# Choosing Replacements for a Minibinder Against a DUF4189 Domain-Containing Protein

The target is a DUF4189 domain-containing protein, named for a domain of unknown function. The binder is a minibinder of 80 residues. Every structure here is a computed model, and every change in binding is a prediction, not a laboratory measurement.

Target sequence: MQKTILTLFLLSFMNIAVAEEGCPAGQIPAQAGGGPASCGPIPQGYYKNNSPRPTGKWIKTWGAIALGTIDGVPNYGVPTGLPSEASAKKEAIARCTKLGADNCHVVATYRNQCTAIGEPQSNGRPNPDGYVQFARQPGKENAIKESLESCERRNPTMQCKVIYSACSEPIFQGF

Starting binder sequence: DDEDKKKFDEFTFDLFDQLEDDLGIVLPISQKEILFEWLKKQASLYDSPLEFVEKSKDSEEFKQEFYSYFLKNLPPPDYQ

Here is the predicted structure of the unmutated complex.
């Protein structure tokens, strides 16, 4: 009996992830965040005992969070979907620096998992006396929940808000 | 509590790595989410996440149950 190949399933602080649905039929977006032309076929090896020859491989991708400040207010560089930890760290610092933030440094990296930032706020703005919390979890909703709960535990007198969440999806790399 | 959560998360990531290595696959995030929810349900049967980890980490019966859940309820592995 032939097993059915699973089909693709059929996707900002400003308008970050709105343009994900550009893939041709029979392909799916290959990375989170919708990089240009990031489509790939349904993964090879899905039926490993019955696959005649792989046409590529799935690669885990990296994200990172860099933290800096502008006049004491935290600012972040938050790339995801990158091919290495080193490139994710470098891009995180670059984006943080481009905002004009001082002392940009990496506070988290993650691979084939999800992250969120729980930010302690007062009057709808970051409170510089608070402790920002970063979570890494297998799923996005889990990362959101964990970062919020950790932020509330660490900042019991402030209003915590999840200001960012993302996942670093694997991508398909053709041979 | 924070240490218990940390040990549960470490166990989860180690278990996912072991599954990926044994089957020659890369788990997409959507499958990790499903497996993580299943693991949280198993852990809720214990007095604490730490107790769950300590009793499960060396249990061949638990490992077989986890692998069987994956193979029965999720698509076959996507990767080599």
């Amino acid at each position: 009996m032939q097993k059915t190949i699973l089909t693709l399933f059929l996707l900002s602080f400003m308008n970050i992830a709105v343009a994900e649905e550009g893939c041709p039929a029979g392909q799916i977006p290959a990375q989170a965040g919708g990089g240009p032309a990031s489509c790939g076929p349904i993964p090879q090896g899905y039926y490993k005992n019955n696959s005649p020859r792989p046409t590529g491989k799935w690669i885990k991708t990296w994200g990172a969070i860099a933290l800096g400040t502008i006049d004491g207010v935290p600012n972040y560089g938050v790339p995801t979907g990158l091919p290495s930890e080193a490139s994710a760290k470098k891009e995180a610092i670059a984006r943080c620096t481009k905002l004009g933030a001082d002392n940009c440094h990496v506070v988290a990296t993650y691979r084939n998992q999800c992250t969120a930032i729980g930010e302690p706020q007062s009057n709808g703005r970051p409170n510089p006396d608070g402790y920002v919390q970063f979570a890494r979890q297998p799923g996005k909703e889990n990362a959101i929940k964990e970062s919020l709960e950790s932020c509330e535990r660490r900042n019991p007198t402030m209003q915590c808000k999840v200001i960012y969440s993302a996942c670093s999806e694997p991508i398909f790399q053709g041979f | 509590d924070d240490e218990d959560k940390k040990k549960f998360d470490e166990f989860t990531f180690d278990l996912f790595d072991q599954l990926e290595d044994d089957l020659g696959i890369v788990l997409p995030i959507s499958q990790k989410e499903i497996l993580f929810e299943w693991l949280k349900k198993q852990a809720s049967l214990y007095d604490s996440p730490l107790e769950f980890v300590e009793k499960s980490k060396d249990s061949e019966e638990f490992k077989q149950e986890f692998y069987s859940y994956f193979l029965k309820n999720l698509p076959p592995p996507d990767y080599q």

The site on the target is mixed in character. Y47 and W58 offer aromatic surface, and P138 and P170 add nonpolar patches. N112, Q113, Q137 and N142 are polar. Charge comes in both signs, with E146 and E149 acidic and K60, K140 and R153 basic.

In the starting model, the binder meets this surface mainly through helix 1, helix 2 and the loop between them. Binder D2, K5 and E20 form salt bridges with target R153, E146 and K60. Binder V26, I29 and F36 supply nonpolar contacts.

Each variant below makes one replacement in the running best, the most favourable design so far. A replacement is carried forward only if the variant is predicted to bind better.

## F13N, on helix 1

Is complex formation with the target favoured or disfavoured by F13N, which swaps a large aromatic side chain for a small polar one?

Prediction: Favoured. The variant ranks better than the starting design and becomes the running best. F13 lies against target Q113, Q137 and P138, whereas N13 makes a hydrogen bond to Q113. The pose shifts too: binder D17 gains a salt bridge with K60 and binder K40 a hydrogen bond to N142, while E33 loses its hydrogen bond to the backbone of K140 and P76 its contact with Y46. A likely reason is that a polar side chain suits the polar Q113 better than a phenyl ring does, though the shifted contacts may share the credit.

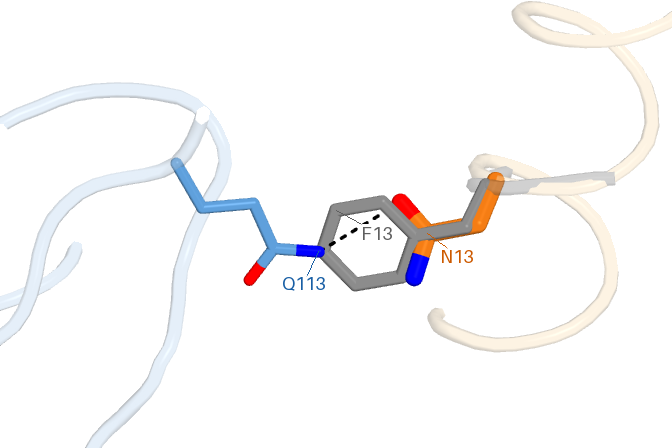
Close-up of F13N with the old binder laid onto the new pose, the old side chain in gray, the new one in orange and target residue Q113 in blue. The close-ups each come from a single predicted structure, whose polar contacts are dashed; the description keeps to bonds found in a majority of the models.

## K32Q, on helix 2

How would K32Q, which removes a positive charge but keeps a long polar side chain, change the interaction with the target?

Prediction: It would strengthen it. The variant ranks better, so Q32 joins N13 in the running best. The main local contact survives, since K32 and Q32 each use the side chain to hydrogen-bond to the backbone of target N112. The pose shifts, and the salt bridge between binder D17 and target K60 disappears, evidently without spoiling the predicted gain. Perhaps the neutral glutamine does the same job without burying a charge that has no acidic partner in the model.

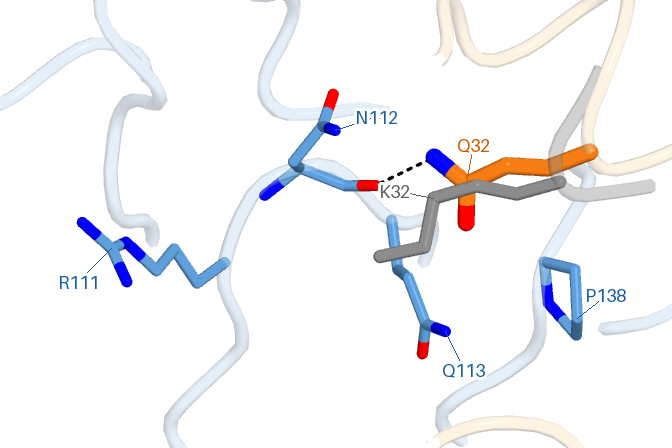
Close-up of K32Q with target residues R111, N112, Q113 and P138.

## P77I, in the C-terminal loop

For binding to the target, is the P77I variant an upgrade or a downgrade?

Prediction: Neither; a sideways move. The variant ranks about level with the running best, which keeps P77. Neither proline nor isoleucine settles against the target here. As the pose shifts, binder L23 loses its contacts with target I42 and Y47, and binder I25 loses its own with Y47. Those losses might be expected to cost something, and the contacts don't show what offsets them.

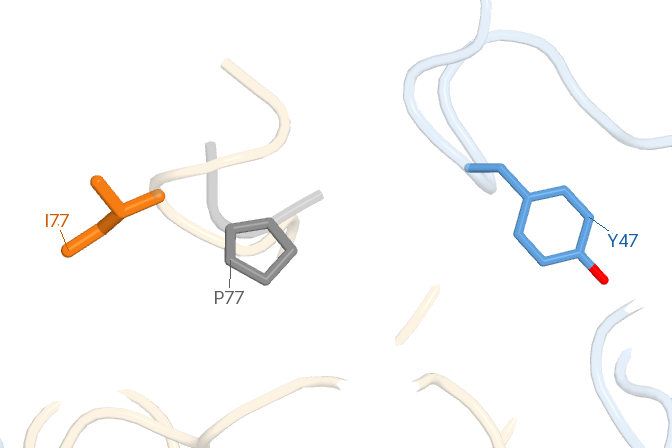
Close-up of P77I with target residue Y47.

## Q64K, on helix 4

Q64K puts a positive charge in place of a neutral amide: keep or toss, binding-wise?

Prediction: Either. Binding is expected to be unaffected, and Q64 stays in the running best. Q64 rests against target P29, and K64 gives up that contact without finding another. Elsewhere the pose shifts and binder Q32 picks up a hydrogen bond to target Q113. The small loss and the small gain may roughly cancel.

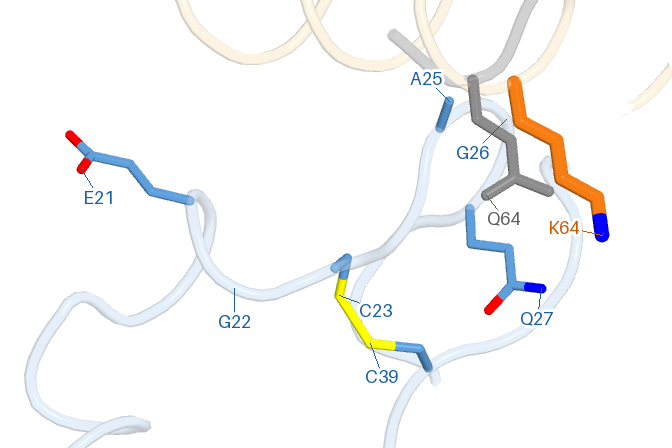
Close-up of Q64K with target residues E21, G22, C23, A25, G26, Q27 and C39.

## F36S, on helix 2

I'd welcome your opinion on whether F36S, which trades a phenyl ring for a small hydroxyl-bearing side chain, pushes the affinity of the binder up or down.

Prediction: Down, and by a large margin. The variant ranks far below the running best, so F36 stays. F36 covers both P138 and N142 on the target; S36 still touches P138 but no longer reaches N142. The pose shifts, and binder F70 and L71 both lose their contacts with target Y47, while Q32 gains one with P138. The likely cause is lost nonpolar surface, which a small, polar serine can't replace.

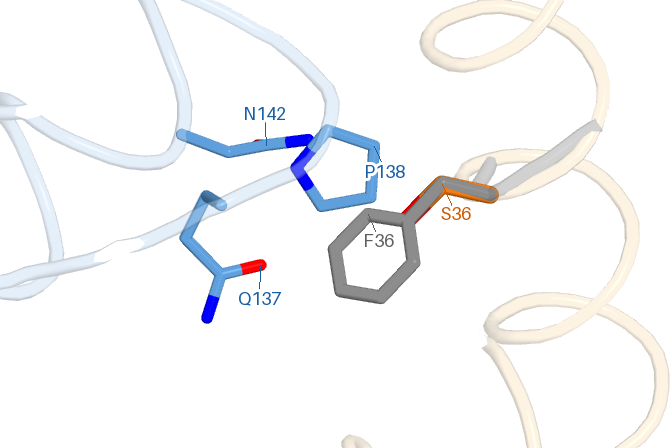
Close-up of F36S with target residues Q137, P138 and N142.

## E37W, on helix 2

Does E37W, which replaces an acidic side chain with the bulkiest aromatic one, compromise recognition of the target?

Prediction: Yes, recognition is compromised. The variant ranks worse, and the running best keeps E37. E37 hydrogen-bonds to target N142, but W37 makes no lasting contact of its own. In the shifted pose, binder K40 also loses its hydrogen bond to N142. Tryptophan is larger and far less polar than glutamate, so it is probably a poor stand-in beside a polar asparagine.

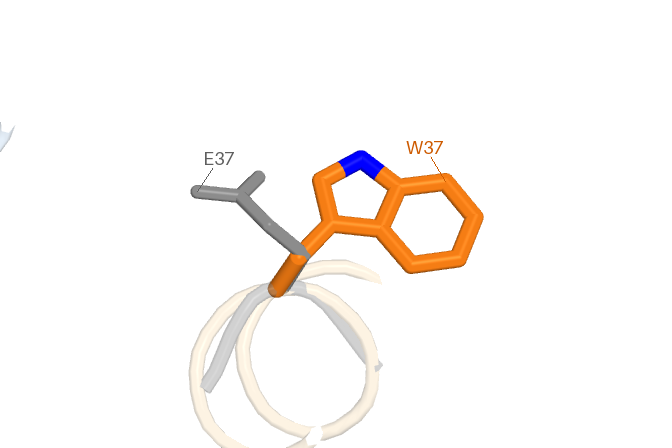
Close-up of E37W with the old binder laid onto the new pose and no target residue close enough to be drawn.

## K5I, on helix 1

Is complex formation with the target favoured or disfavoured by K5I, which turns a charged side chain into a purely nonpolar one?

Prediction: Neither; formation is about as likely as before, and K5 remains in the running best. K5 forms a salt bridge with target E146 but also sits near R153, which carries the same positive charge. I5 has only slight contact with those two residues. Losing an attraction and a repulsion together could explain why the predicted balance hardly moves.

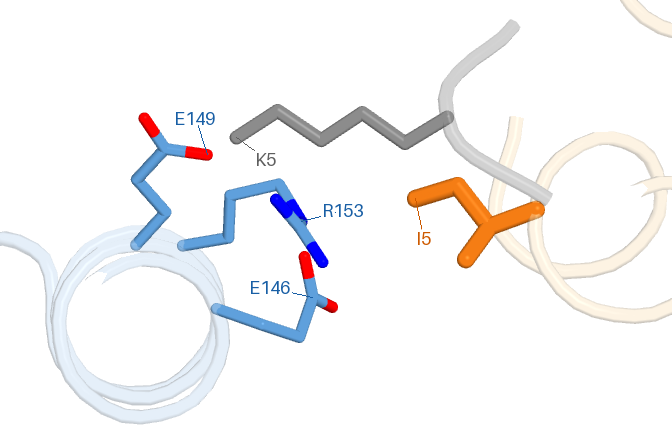
Close-up of K5I with target residues E146, E149 and R153.

## D1K, at the N-terminus

How would D1K, a reversal of charge on the binder's first residue, change the interaction with the target?

Prediction: It likely wouldn't change it. The variant ranks about the same, and D1 is retained. Neither D1 nor K1 holds a lasting contact with the target. The pose does shift, costing binder L23 its contact with target I42 and binder F70 its contact with Y47. The unchanged ranking probably reflects how little this end residue takes part in the interface.

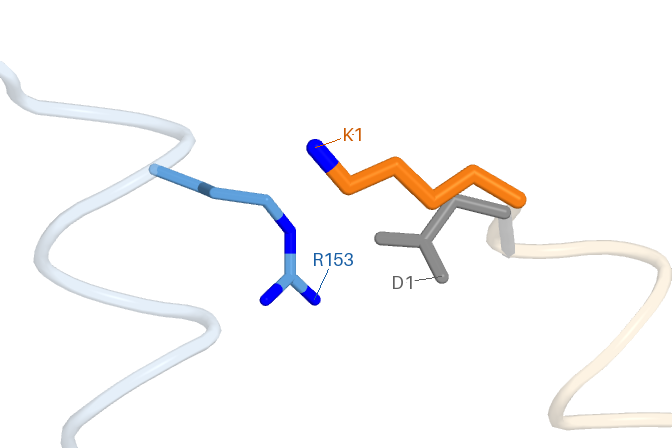
Close-up of D1K with the old binder laid onto the new pose and target residue R153.

## P28L, in the loop before helix 2

For binding to the target, is P28L, which exchanges one nonpolar side chain for a longer and more flexible one, an upgrade or a downgrade?

Prediction: An upgrade. The variant ranks better, and L28 joins N13 and Q32 in the running best. P28 has no settled contact with the target, but L28 lies against W58. The pose shifts: binder E33 hydrogen-bonds to the backbone of K140 and binder Q64 touches G26, while E37 loses its hydrogen bond to N142. The new nonpolar contact with an aromatic residue is a plausible source of the gain, perhaps helped by the other changes.

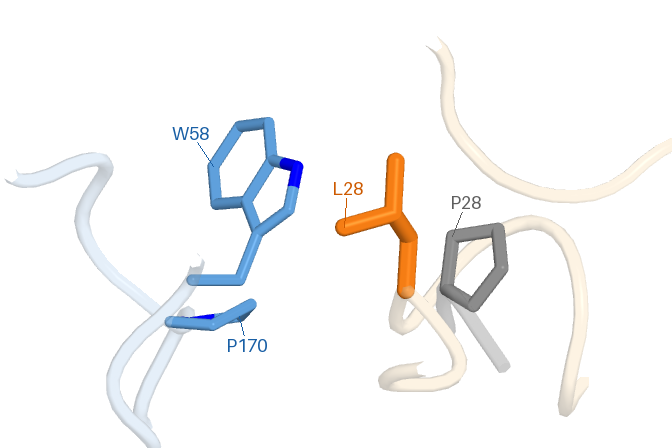
Close-up of P28L with target residues W58 and P170.

## F36G, on helix 2

F36G takes the whole side chain away: keep or toss, binding-wise?

Prediction: Toss; binding is expected to worsen. F36 stays in the running best. The phenyl ring's contacts with target P138 and N142 vanish, and G36 offers nothing in their place. Binder Q64 also loses its contact with target G26 as the pose shifts. As with F36S, the loss of nonpolar surface is the likeliest reason.

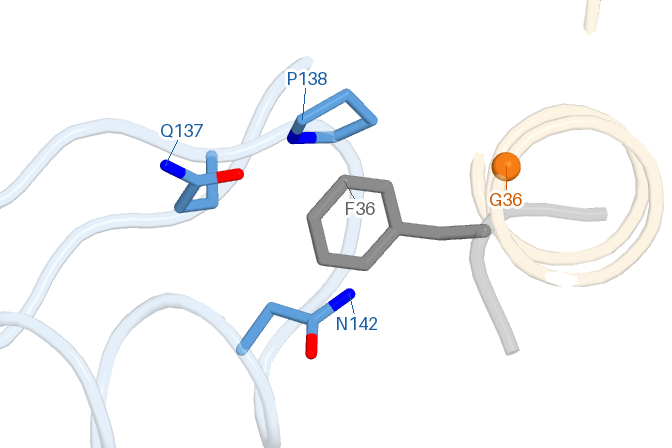
Close-up of F36G with target residues Q137, P138 and N142.

## S68D, on helix 4

I'd welcome your opinion on whether S68D, which adds a negative charge, pushes the affinity of the binder up or down.

Prediction: Neither direction, it seems. The variant ranks about the same, and S68 is kept. S68 rests against target A25, a contact D68 does not hold. Binder E33 also loses its hydrogen bond to the backbone of K140, and Q64 its contact with G26. Three contacts go with no listed gain, so the contacts alone don't explain why the ranking holds.

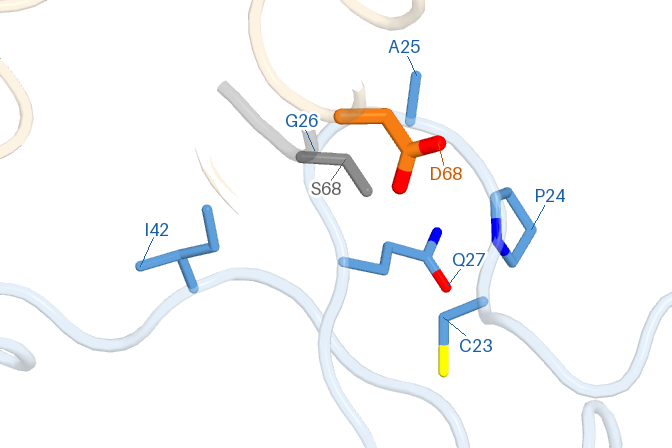
Close-up of S68D with target residues C23, P24, A25, G26, Q27 and I42.

## L50E, on helix 3

Does L50E, which replaces a nonpolar side chain with an acidic one, compromise recognition of the target?

Prediction: No, recognition is essentially unaffected, and L50 stays in the running best. Neither leucine nor glutamate touches the target at this position. The pose shifts, but no contact is recorded as gained or lost. A residue away from the interface has little direct means of changing binding, which fits the result.

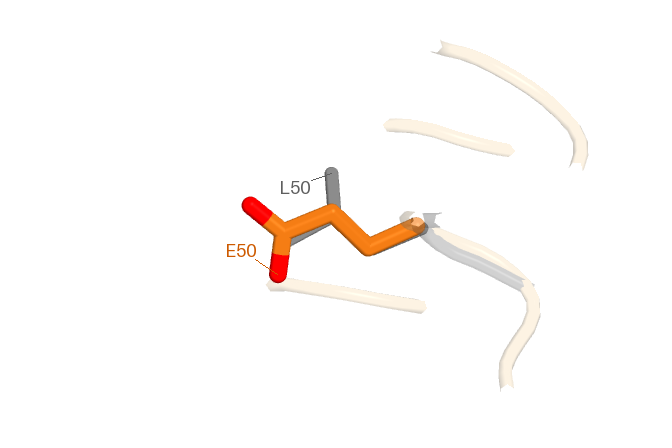
Close-up of L50E with the old binder laid onto the new pose and no target residue close enough to be drawn.

## D14K, on helix 1

Is complex formation with the target favoured or disfavoured by D14K, another reversal of charge?

Prediction: Neither; formation looks unaffected, and D14 is kept. Although helix 1 carries several contact residues, this position isn't one of them: neither D14 nor K14 engages the target, and the rest of the interface stays as it was. With no partner nearby, the change of sign probably has little to act on.

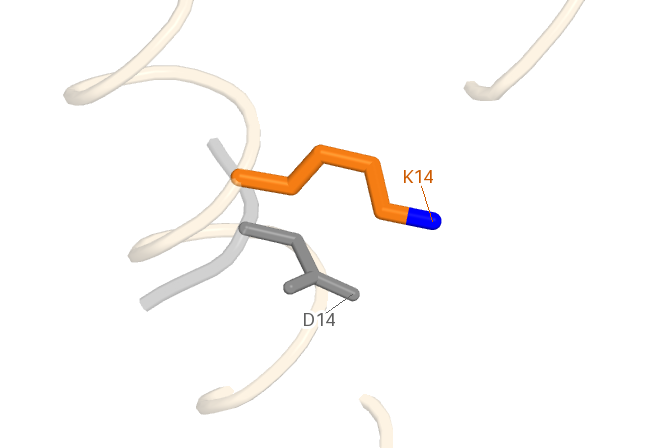
Close-up of D14K with no target residue close enough to be drawn.

## F36Y, on helix 2

How would F36Y, which keeps the aromatic ring and adds a hydroxyl group, change the interaction with the target?

Prediction: It likely wouldn't change it. The variant ranks about level, so F36 remains. Y36 keeps the contacts with target P138 and N142 and adds a hydrogen bond to Q137. In the shifted pose, though, binder K5 loses its salt bridge with E149 and its closeness to the like-charged R153, and Q64 loses its contact with G26. Keeping the ring probably preserves what matters most here, with the extra hydrogen bond offset elsewhere.

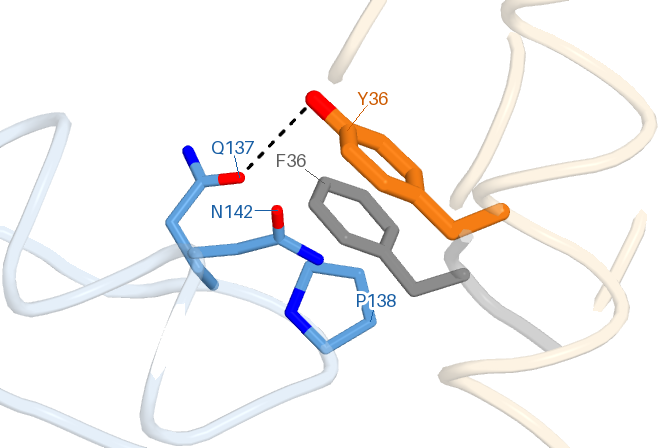
Close-up of F36Y with target residues Q137, P138 and N142.

## V26N, in the loop between helices 1 and 2

For binding to the target, is V26N, which puts a polar amide where a nonpolar side chain stood, an upgrade or a downgrade?

Prediction: A downgrade, and a large one. The variant ranks far below the running best, which keeps V26. V26 nestles against target W58, K60 and P170. With N26, the modelling no longer settles on a trustworthy arrangement of the two proteins, so no new contacts can be read. Asparagine is probably too polar to replace valine against this largely nonpolar pocket.

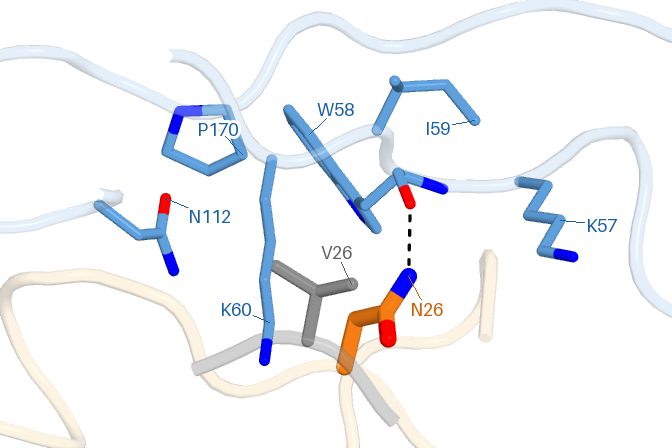
Close-up of V26N with target residues K57, W58, I59, K60, N112 and P170.

## The best design overall

The best design is the starting binder with F13N, K32Q and P28L combined. It is predicted to bind far better than the start, and its modelled interface is confident.

Final binder sequence: DDEDKKKFDEFTNDLFDQLEDDLGIVLLISQQEILFEWLKKQASLYDSPLEFVEKSKDSEEFKQEFYSYFLKNLPPPDYQ

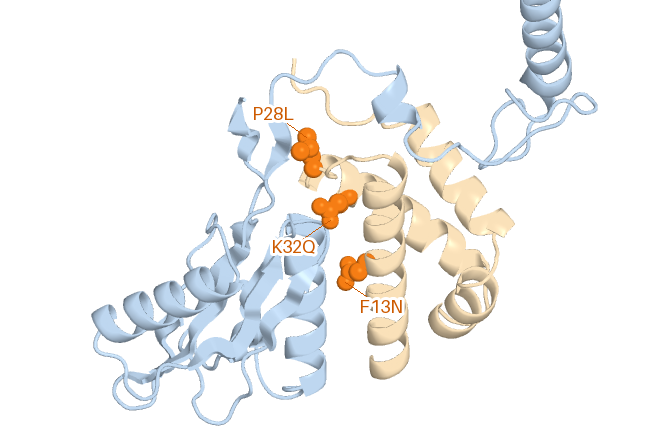
The whole final complex, with the target in pale blue, the binder in pale orange and the side chains that differ from the start as orange spheres.

## What this target wants from a binder

The predictions favor an aromatic side chain at binder position 36, set against target P138 and N142. Phenylalanine and tyrosine rank alike there, glycine ranks worse and serine far worse. They also favor a nonpolar side chain at position 26, facing W58, K60 and P170, where asparagine is very costly. Leucine at position 28 extends the nonpolar contact with W58 and is preferred to proline.

Facing the polar residues, the predictions favor side chains that can hydrogen-bond. Asparagine at 13 pairs with Q113 and is preferred to phenylalanine, and glutamine at 32 holds the backbone of N112 and is preferred to lysine. The pose shifted with each of these gains, so the local contact may not be the whole cause. At 37, tryptophan is best avoided, although glutamate's own hydrogen bond to N142 is absent from the final model and so may not be the reason to keep it.

Charge calls for more caution. The salt bridges from D2 to R153 and from E20 to K60 match opposite charges, as does K5 with E146 and E149, but isoleucine at 5 ranks about the same. Neither D2 nor E20 was varied, and nor was I29, which makes broad nonpolar contact with the target, so their importance is inferred from the model alone.

Positions 1, 14, 50, 64, 68 and 77 each tolerate the one replacement tried. For this target, the predictions favor spending design effort on the loop before helix 2 and on the face of helix 2, keeping nonpolar side chains against W58 and P138 and polar ones beside N112 and Q113.